# Reading a Nanobody Interface on a NifU N-Terminal Domain

The surface this nanobody covers is a stretch of beta strands and adjoining loops, where small hydrophobic side chains and exposed backbone lie among charged residues. It belongs to our target, the NIF system FeS cluster assembly NifU N-terminal domain-containing protein.

Target sequence: MTGYEEVILDHWRHPRNKGRLPSPDASAVEANPLCGDVVRIELAIHDGRVHDVRFEGEGCAISLAAASLLTELVQGKSVAEAAAVTDEALLSALGGVVRTRLSCALLPLRALRKALGATPHPRQ

Starting nanobody: QLQLVESGGGLVQAGGSMRLSCAASRNVDFPFLGWHRQAPGKQRELVAKILEGIITYADSVKGRFTISRDNTKNTVYLQMNSLKVEDTAVYYCAAIPNEEAKWYWGQGTQVTVSS

A model of the two together, with the target as the first chain:
Amino acid sequence: MTGYEEVILDHWRHPRNKGRLPSPDASAVEANPLCGDVVRIELAIHDGRVHDVRFEGEGCAISLAAASLLTELVQGKSVAEAAAVTDEALLSALGGVVRTRLSCALLPLRALRKALGATPHPRQ
Amino acid sequence: QLQLVESGGGLVQAGGSMRLSCAASRNVDFPFLGWHRQAPGKQRELVAKILEGIITYADSVKGRFTISRDNTKNTVYLQMNSLKVEDTAVYYCAAIPNEEAKWYWGQGTQVTVSS
């Protein structure tokens, strides 16, 4: 087992930021029935920053681990920094993902981008 | 605990029409409601979905199939027009309730299109 699999197993077995927010500023659901995956991302945005982020979901270990890791990557970041997280950055942080699993691994990032697109922001 | 019950399948001639229904056992919000199908020897594929209010169709059914919902009856429908032999499959209703980010599937209903 490589060190890359340890990141996925850690986040799958010990998910960070799992749950719901009581009053999220934005929420989005993404789903991929081919993998049996669903992820919901909820955001609390204060002063243009991701004050709190939570996820729920079910599916393969890779999608759930990716959701957990992604919440750590964006908590405390500005909305602009969170929106700038790339597919490659997430895949690299997971330790690499085989091609047949890319859609599973990227599902939480799709949910995050959708939620960020729905967040209220100051005029301009 | 959530149950999905499909109805409306059966045998139909090519060019014909059929309407599938899927009733949910609980009156909750559903961020996802959809129809998938699996033909013999093939993988299950998306037919139509409503995901957070946005409707998407598979290219093979665009213009022929219409997904709709009736929130007062907790029911999603698939209206299938201009049916072709290649539409023959088991059709599955799928839902994700708002209370949990979890997939629920019906048992499926057979649609057979004869030439």

All structures and binding changes here are computed predictions rather than measurements. Residues are numbered sequentially along each chain, not by an antibody scheme. Each mutant is made from the current lead and compared with it, beginning with the starting nanobody.

## 1. E52K

Up, down or flat: where does E52K send predicted binding? Far down. Glu52, in the binder's CDR2, rests against the target's Ala28 and Val29, hydrogen-bonds to the Val29 backbone and forms a salt bridge with Lys114. With lysine there, no reliable complex is predicted, plausibly because a positive charge now faces another.

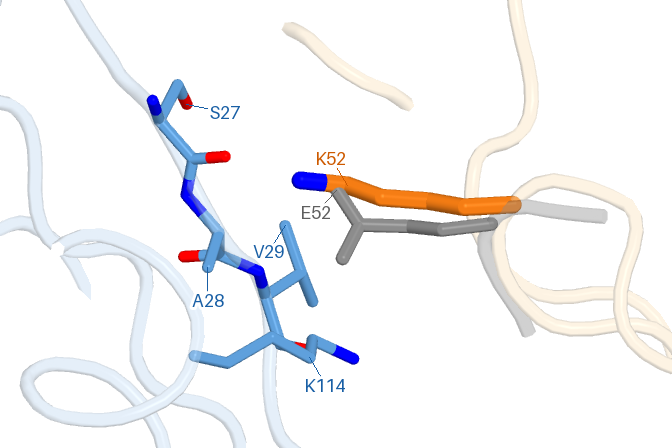
E52K overlaid on the earlier pose, with the old side chain gray, the new one orange, and target residues Ser27, Ala28, Val29 and Lys114 blue. These views use one predicted model apiece and draw its polar contacts as dashes; the text follows the consensus of the predictions, so the two can differ.

## 2. E99D

Does E99D disrupt the modelled association? No, it is about the same, and the lead stays. Glu99 in CDR3 only grazes the target's Arg20 and Arg40. Aspartate gains a backbone hydrogen bond to Arg20 while the binder's Asn98 loses its own, which looks like an even trade.

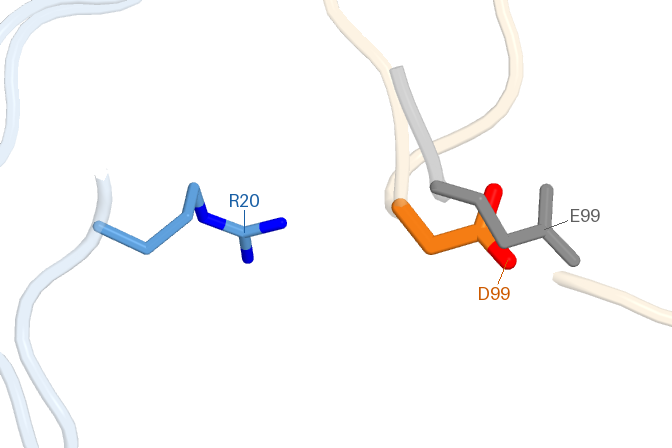
E99D beside the target's Arg20.

## 3. W103R

Would W103R outcompete the current lead? No, it is predicted to lose badly. Trp103 in CDR3 lies across the target's Ala31, Pro33, Gly36, Asp37 and Val38, hydrogen-bonding to the Asp37 backbone and, through its own backbone, to Glu58. The arginine mutant cannot be placed with confidence. A flexible, charged chain is probably a poor substitute for that broad ring.

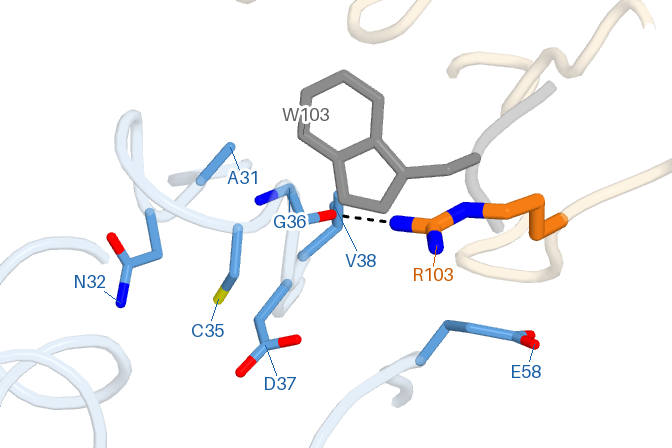
W103R among target residues including Ala31, Gly36, Asp37, Val38 and Glu58.

## 4. A101L

What does A101L do to predicted affinity? It raises it greatly, and this mutant becomes the lead. Ala101 in CDR3 touches the target's Val38 and Glu56; leucine also reaches Arg40 and Gly57, though the backbone hydrogen bond with Glu58 goes.

Nearby, the binder's Asn98 gains a hydrogen bond to target Arg40 and loses its bond to Arg20, while the binder's Trp103 lets go of Val38 and Glu58. Fuller hydrophobic coverage of the strands seems to outweigh those losses.

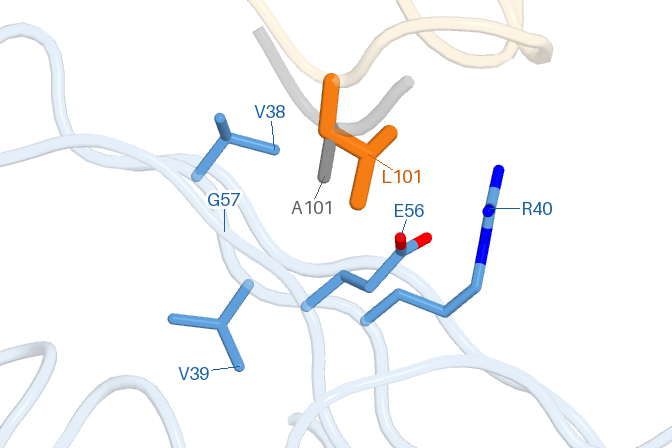
A101L against the target's Val38, Val39, Arg40, Glu56 and Gly57.

## 5. F32W/E52R/I96T

Is F32W/E52R/I96T expected to bind less well than the current lead? Yes, far less well. In the lead, Phe32 of CDR1 skims target Ala31, Glu52 pairs with target Lys114, and Ile96 of CDR3 sits on target Val38. The mutant has no dependable pose. Charge reversal at 52 is a suspect, given E52K, but the swaps cannot be separated.

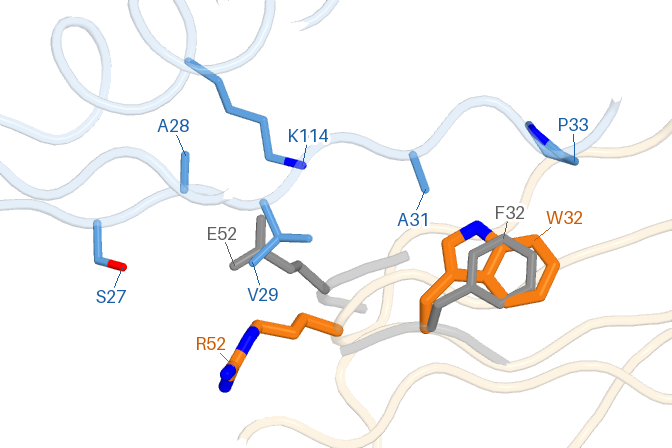
E52R and F32W overlaid on the earlier pose, near the target's Val29, Ala31, Pro33 and Lys114.

## 6. L51V/I96Q/L101V

Does computed binding go up, go down or stay flat with L51V/I96Q/L101V? Sharply down. The lead's Leu51 in CDR2 meets the target only lightly, whereas Ile96 and Leu101 both press on target Val38. No convincing complex emerges. Shortening the leucines while adding a polar amide may undo hydrophobic packing, though no one swap can be blamed.

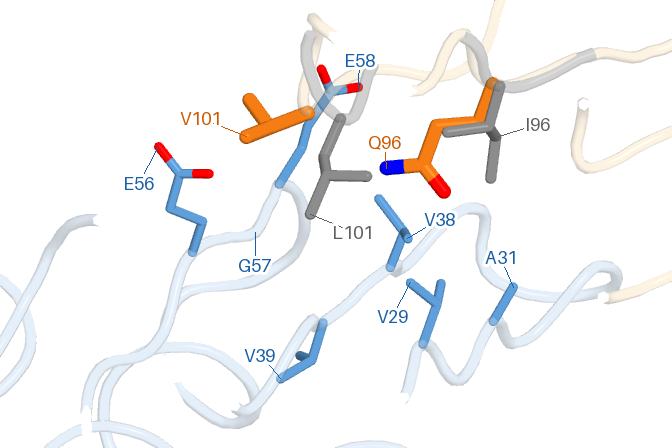
L101V and I96Q overlaid on the earlier pose, near target residues including Val29, Val38 and Glu56.

## 7. P31D

Is P31D predicted to disrupt association? Yes, severely. Pro31 in CDR1 leans on the target's Val29. Aspartate keeps that contact and adds a salt bridge to target Arg40, but the binder's Asn98 loses a hydrogen bond to the same arginine. Perhaps they compete for it, or the loop needs proline's rigidity. A new salt bridge need not mean a better design.

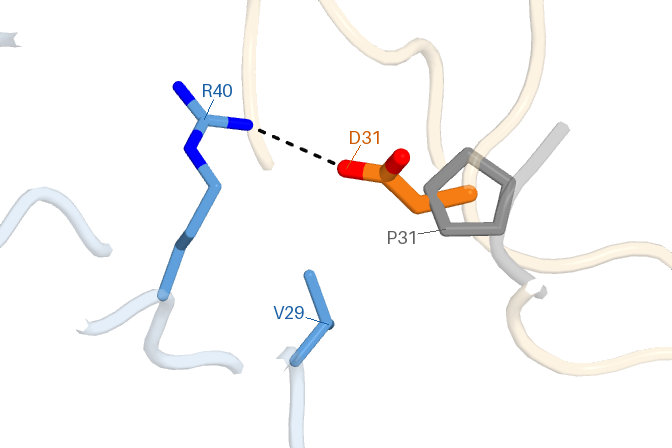
P31D with the target's Val29 and Arg40.

## 8. E52Y

Would E52Y beat the current lead to the target? No, it is expected to fall far behind. Glu52's salt bridge with target Lys114 is something a neutral tyrosine cannot make, and the ring may fit poorly beside target Val29. The mutant's position is too uncertain to confirm this.

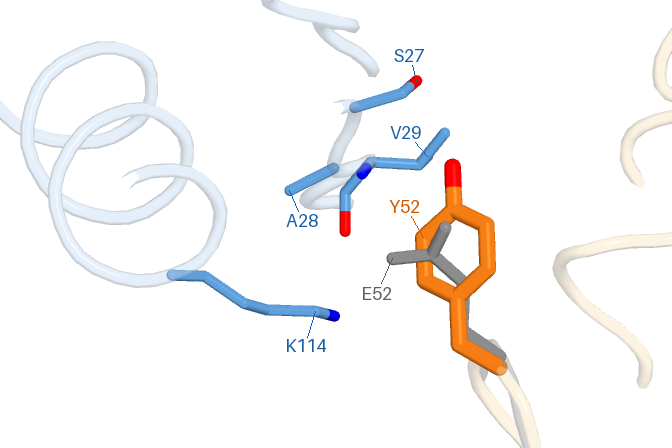
E52Y overlaid on the earlier pose, by the target's Ser27, Ala28, Val29 and Lys114.

## 9. F32Y/E52D/L101V

What happens to modelled affinity with F32Y/E52D/L101V? It drops. The binder's Tyr32 settles onto target Ala31, Val101 keeps leucine's partners, and Trp103 regains target Val38. Asp52 retains the salt bridge and hydrogen bond but stops packing against the target's Ala28 and Val29. Its shorter reach could be the cost, although this mutant does not isolate it.

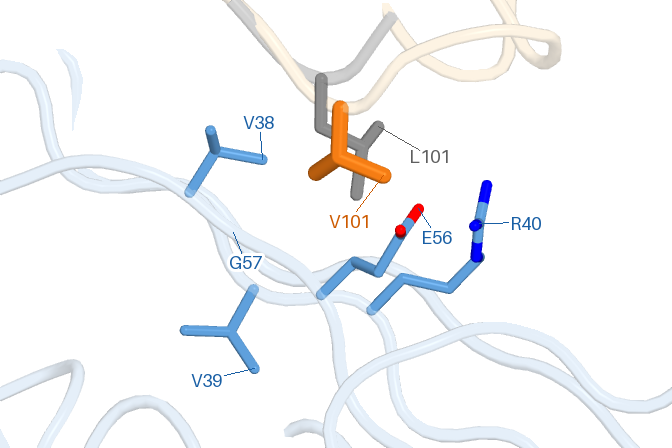
L101V against the target's Val38, Val39, Arg40, Glu56 and Gly57.

## 10. I96F

Should we expect I96F to bind less well than the current lead? Yes, much less well. Ile96 fits against the target's Val38, and with phenylalanine no trustworthy arrangement is found. Both side chains are hydrophobic, so size or shape is the likely trouble.

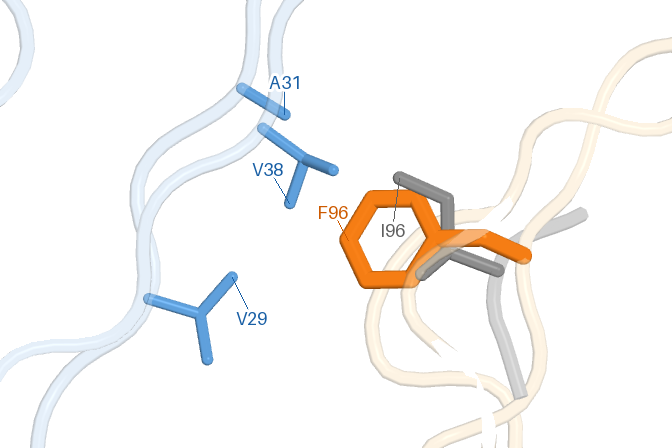
I96F near the target's Val29, Ala31 and Val38.

## 11. E52W

Up, down or flat for predicted binding with E52W? Steeply down. Glutamate's hold on the target's Val29 backbone and Lys114 gives way to an unresolved complex. As with tyrosine, a bulky neutral ring seems unable to stand in for the acid.

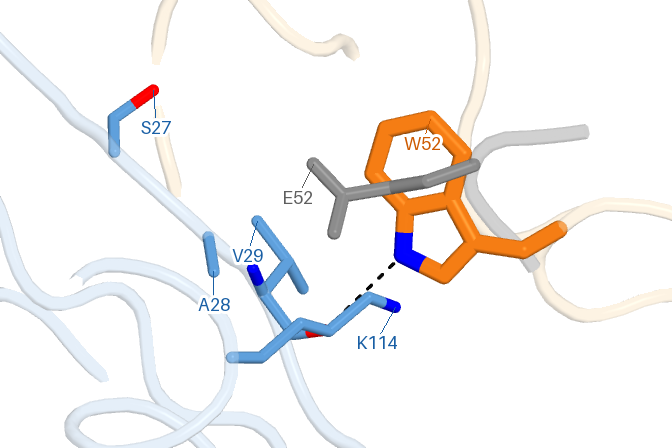
E52W beside the target's Ser27, Ala28, Val29 and Lys114.

## 12. I96V

Does I96V disturb the computed association? No, it promotes it, and this mutant takes the lead. Valine, a carbon smaller, still meets the target's Val38, while the binder's Trp103 recovers its packing on Val38 and its backbone hydrogen bond to target Glu58. Trimming one side chain may let another seat better.

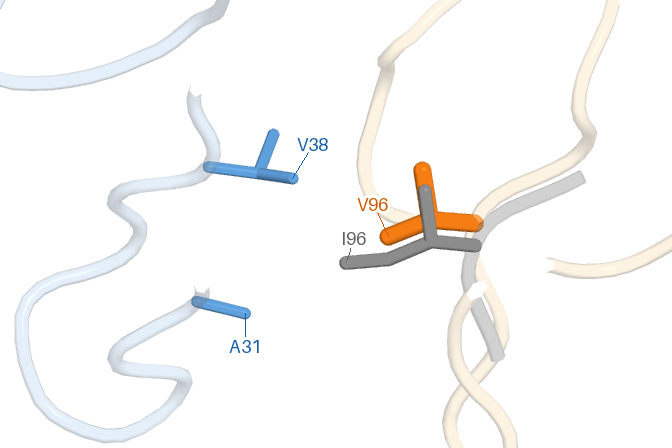
I96V with the target's Ala31 and Val38.

## 13. W103Q

Would W103Q win a competition with the current lead? No, the prediction is a heavy loss. The lead's Trp103 covers the target patch around Pro33 and Val38, now hydrogen-bonding to the backbone of target Gly36. Glutamine leaves the binder without a credible pose. It can donate a hydrogen bond too, so the ring's breadth and geometry probably matter.

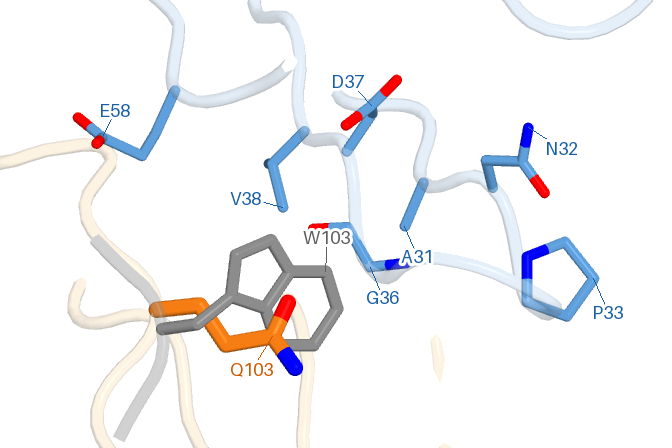
W103Q among target residues including Ala31, Pro33, Gly36, Val38 and Glu58.

## 14. F32Y/N98T/L101I

How does F32Y/N98T/L101I change expected affinity? It raises it, and all three swaps carry forward. In the lead, Leu101 touches the target's Arg40, Glu56 and Gly57; isoleucine adds Val38 and Val39. Thr98 preserves asparagine's hydrogen bonding to target Arg40. Tyr32 keeps target Ala31 but gives up Pro33, and the binder's Leu51 slips off target Glu30. Wider packing at 101 is an appealing explanation, but the credit belongs to the set.

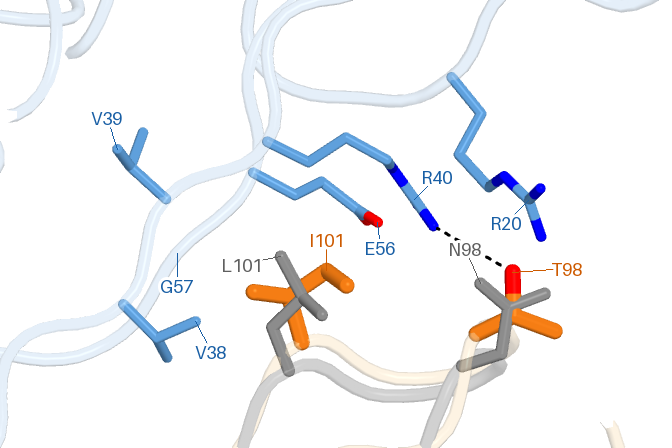
L101I and N98T with the target's Arg20, Val38, Val39, Arg40, Glu56 and Gly57.

## 15. L51E/E52D/I101V

Is predicted binding weaker for L51E/E52D/I101V than for the current lead? Yes, far weaker. Where Leu51 rests on target Val29, Glu51 brings a negative charge close to target Glu30. Asp52 keeps only the salt bridge to target Lys114, while Val101 retains isoleucine's partners.

Elsewhere in the binder, Tyr32 leaves target Ala31, Thr98 loses a hydrogen bond to target Arg40, and Trp103 shifts its contacts. Charge repulsion plausibly contributes, alongside the other changes.

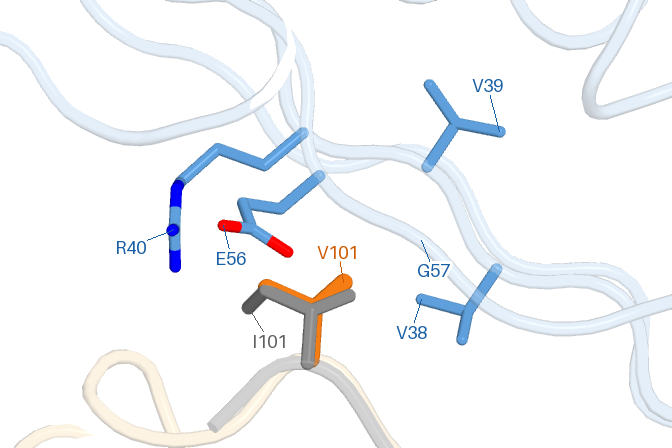
I101V against the target's Val38, Val39, Arg40, Glu56 and Gly57.

## 16. L51I

Is modelled binding up, down or flat with L51I? Down. Leu51 lies against the target's Val29, whereas isoleucine merely brushes Val29, Ala31 and Lys114. The side chains are isomers, so branching closer to the backbone apparently costs useful reach.

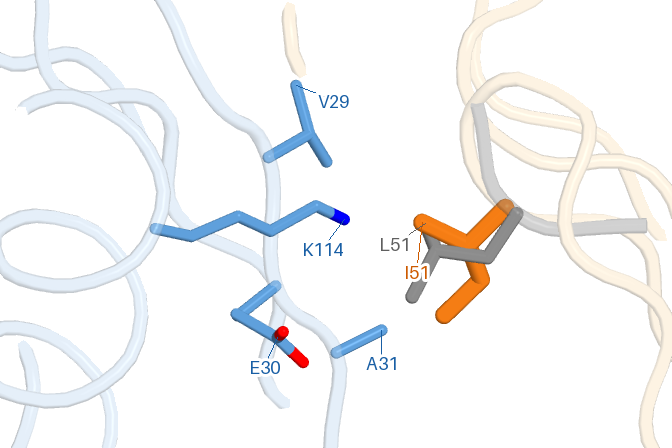
L51I near the target's Val29, Glu30, Ala31 and Lys114.

## 17. P31A/I101V/K102F

Does P31A/I101V/K102F disrupt the predicted association? Yes, greatly. Yet each new residue keeps its predecessor's target partners: Val29 for Ala31, the strand patch for Val101, and Glu58 for Phe102 in CDR3. The losses appear elsewhere, as Leu51 leaves target Val29 and Thr98 drops a hydrogen bond to target Arg40. These contacts only partly explain so large a fall.

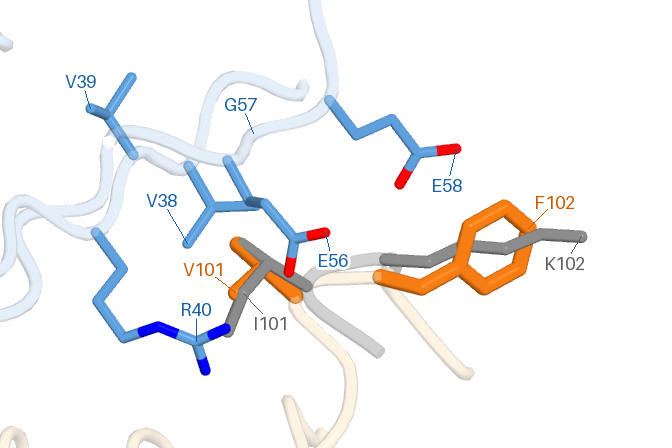
I101V and K102F with target residues including Val38, Arg40, Glu56 and Glu58.

## 18. E52D/I101V/W103F

Could E52D/I101V/W103F outcompete the current lead? No, it is predicted to lose by a wide margin. Asp52 again gives up packing on the target's Ala28 and Val29, while Val101 keeps the same partners. Phe103 covers much of tryptophan's patch, exchanging target Asp37 for Asn32, but the hydrogen bonds to target Gly36 and Glu58 disappear. An aromatic ring alone may be insufficient, though the other swaps cloud that reading.

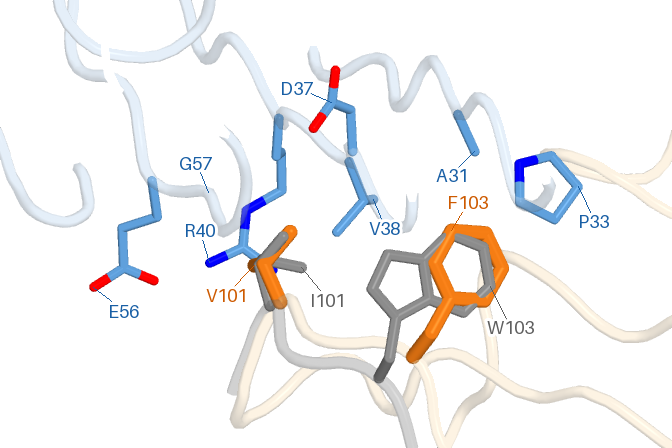
W103F and I101V with target residues including Ala31, Pro33, Val38, Arg40 and Glu56.

## 19. V96M

What does V96M do to computed affinity? It lowers it drastically, and the lead stands. Val96 nestles against the target's Val38, but methionine yields no well-defined complex. Together with phenylalanine, this suggests a space too tight for a long or bulky side chain.

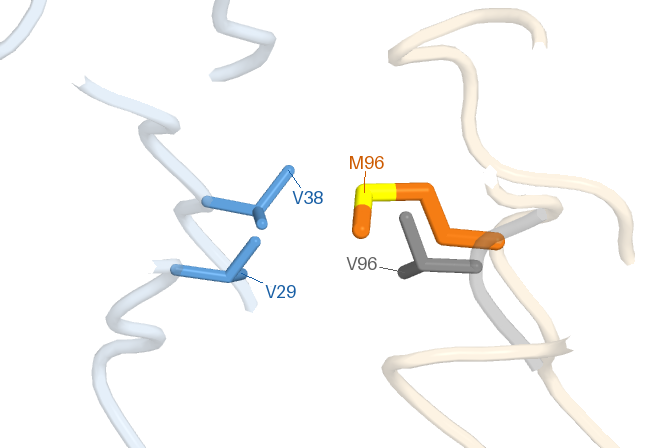
V96M beside the target's Val29 and Val38.

## The resulting design

The best design overall is mutant 14, which carries F32Y/I96V/N98T/A101I relative to the start. It is predicted to bind far better than the starting nanobody, through a confidently modelled interface.

Final sequence: QLQLVESGGGLVQAGGSMRLSCAASRNVDFPYLGWHRQAPGKQRELVAKILEGIITYADSVKGRFTISRDNTKNTVYLQMNSLKVEDTAVYYCAAVPTEEIKWYWGQGTQVTVSS

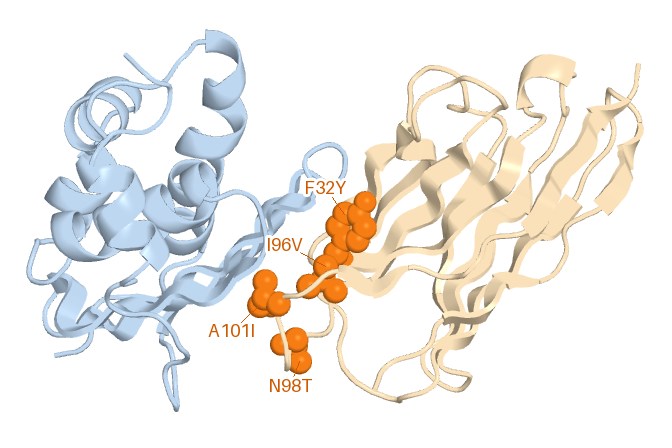
The whole final complex, with the target pale blue, the binder pale orange, and side chains that differ from the start as orange spheres.

So what does this target want from a binder? Around its Val38, the predictions favor closely fitted hydrophobic residues from CDR3: tryptophan at 103 for broad packing and a hydrogen bond to the target backbone, a compact valine at 96, and isoleucine or leucine rather than alanine at 101. Around its Val29, they favor binder Pro31, Leu51 and Glu52, whose side chain is long enough to pack on the strand while pairing with target Lys114. Binder Tyr32 and Thr98, meeting target Ala31 and Arg40, are favored as part of a set with Ile101.

The predictions argue against a positive charge or an aromatic ring at binder position 52, bulk at 96, a flexible polar chain at 103, aspartate at 31 and isoleucine at 51. More tentatively, they also discourage placing an acid next to the target's Glu30.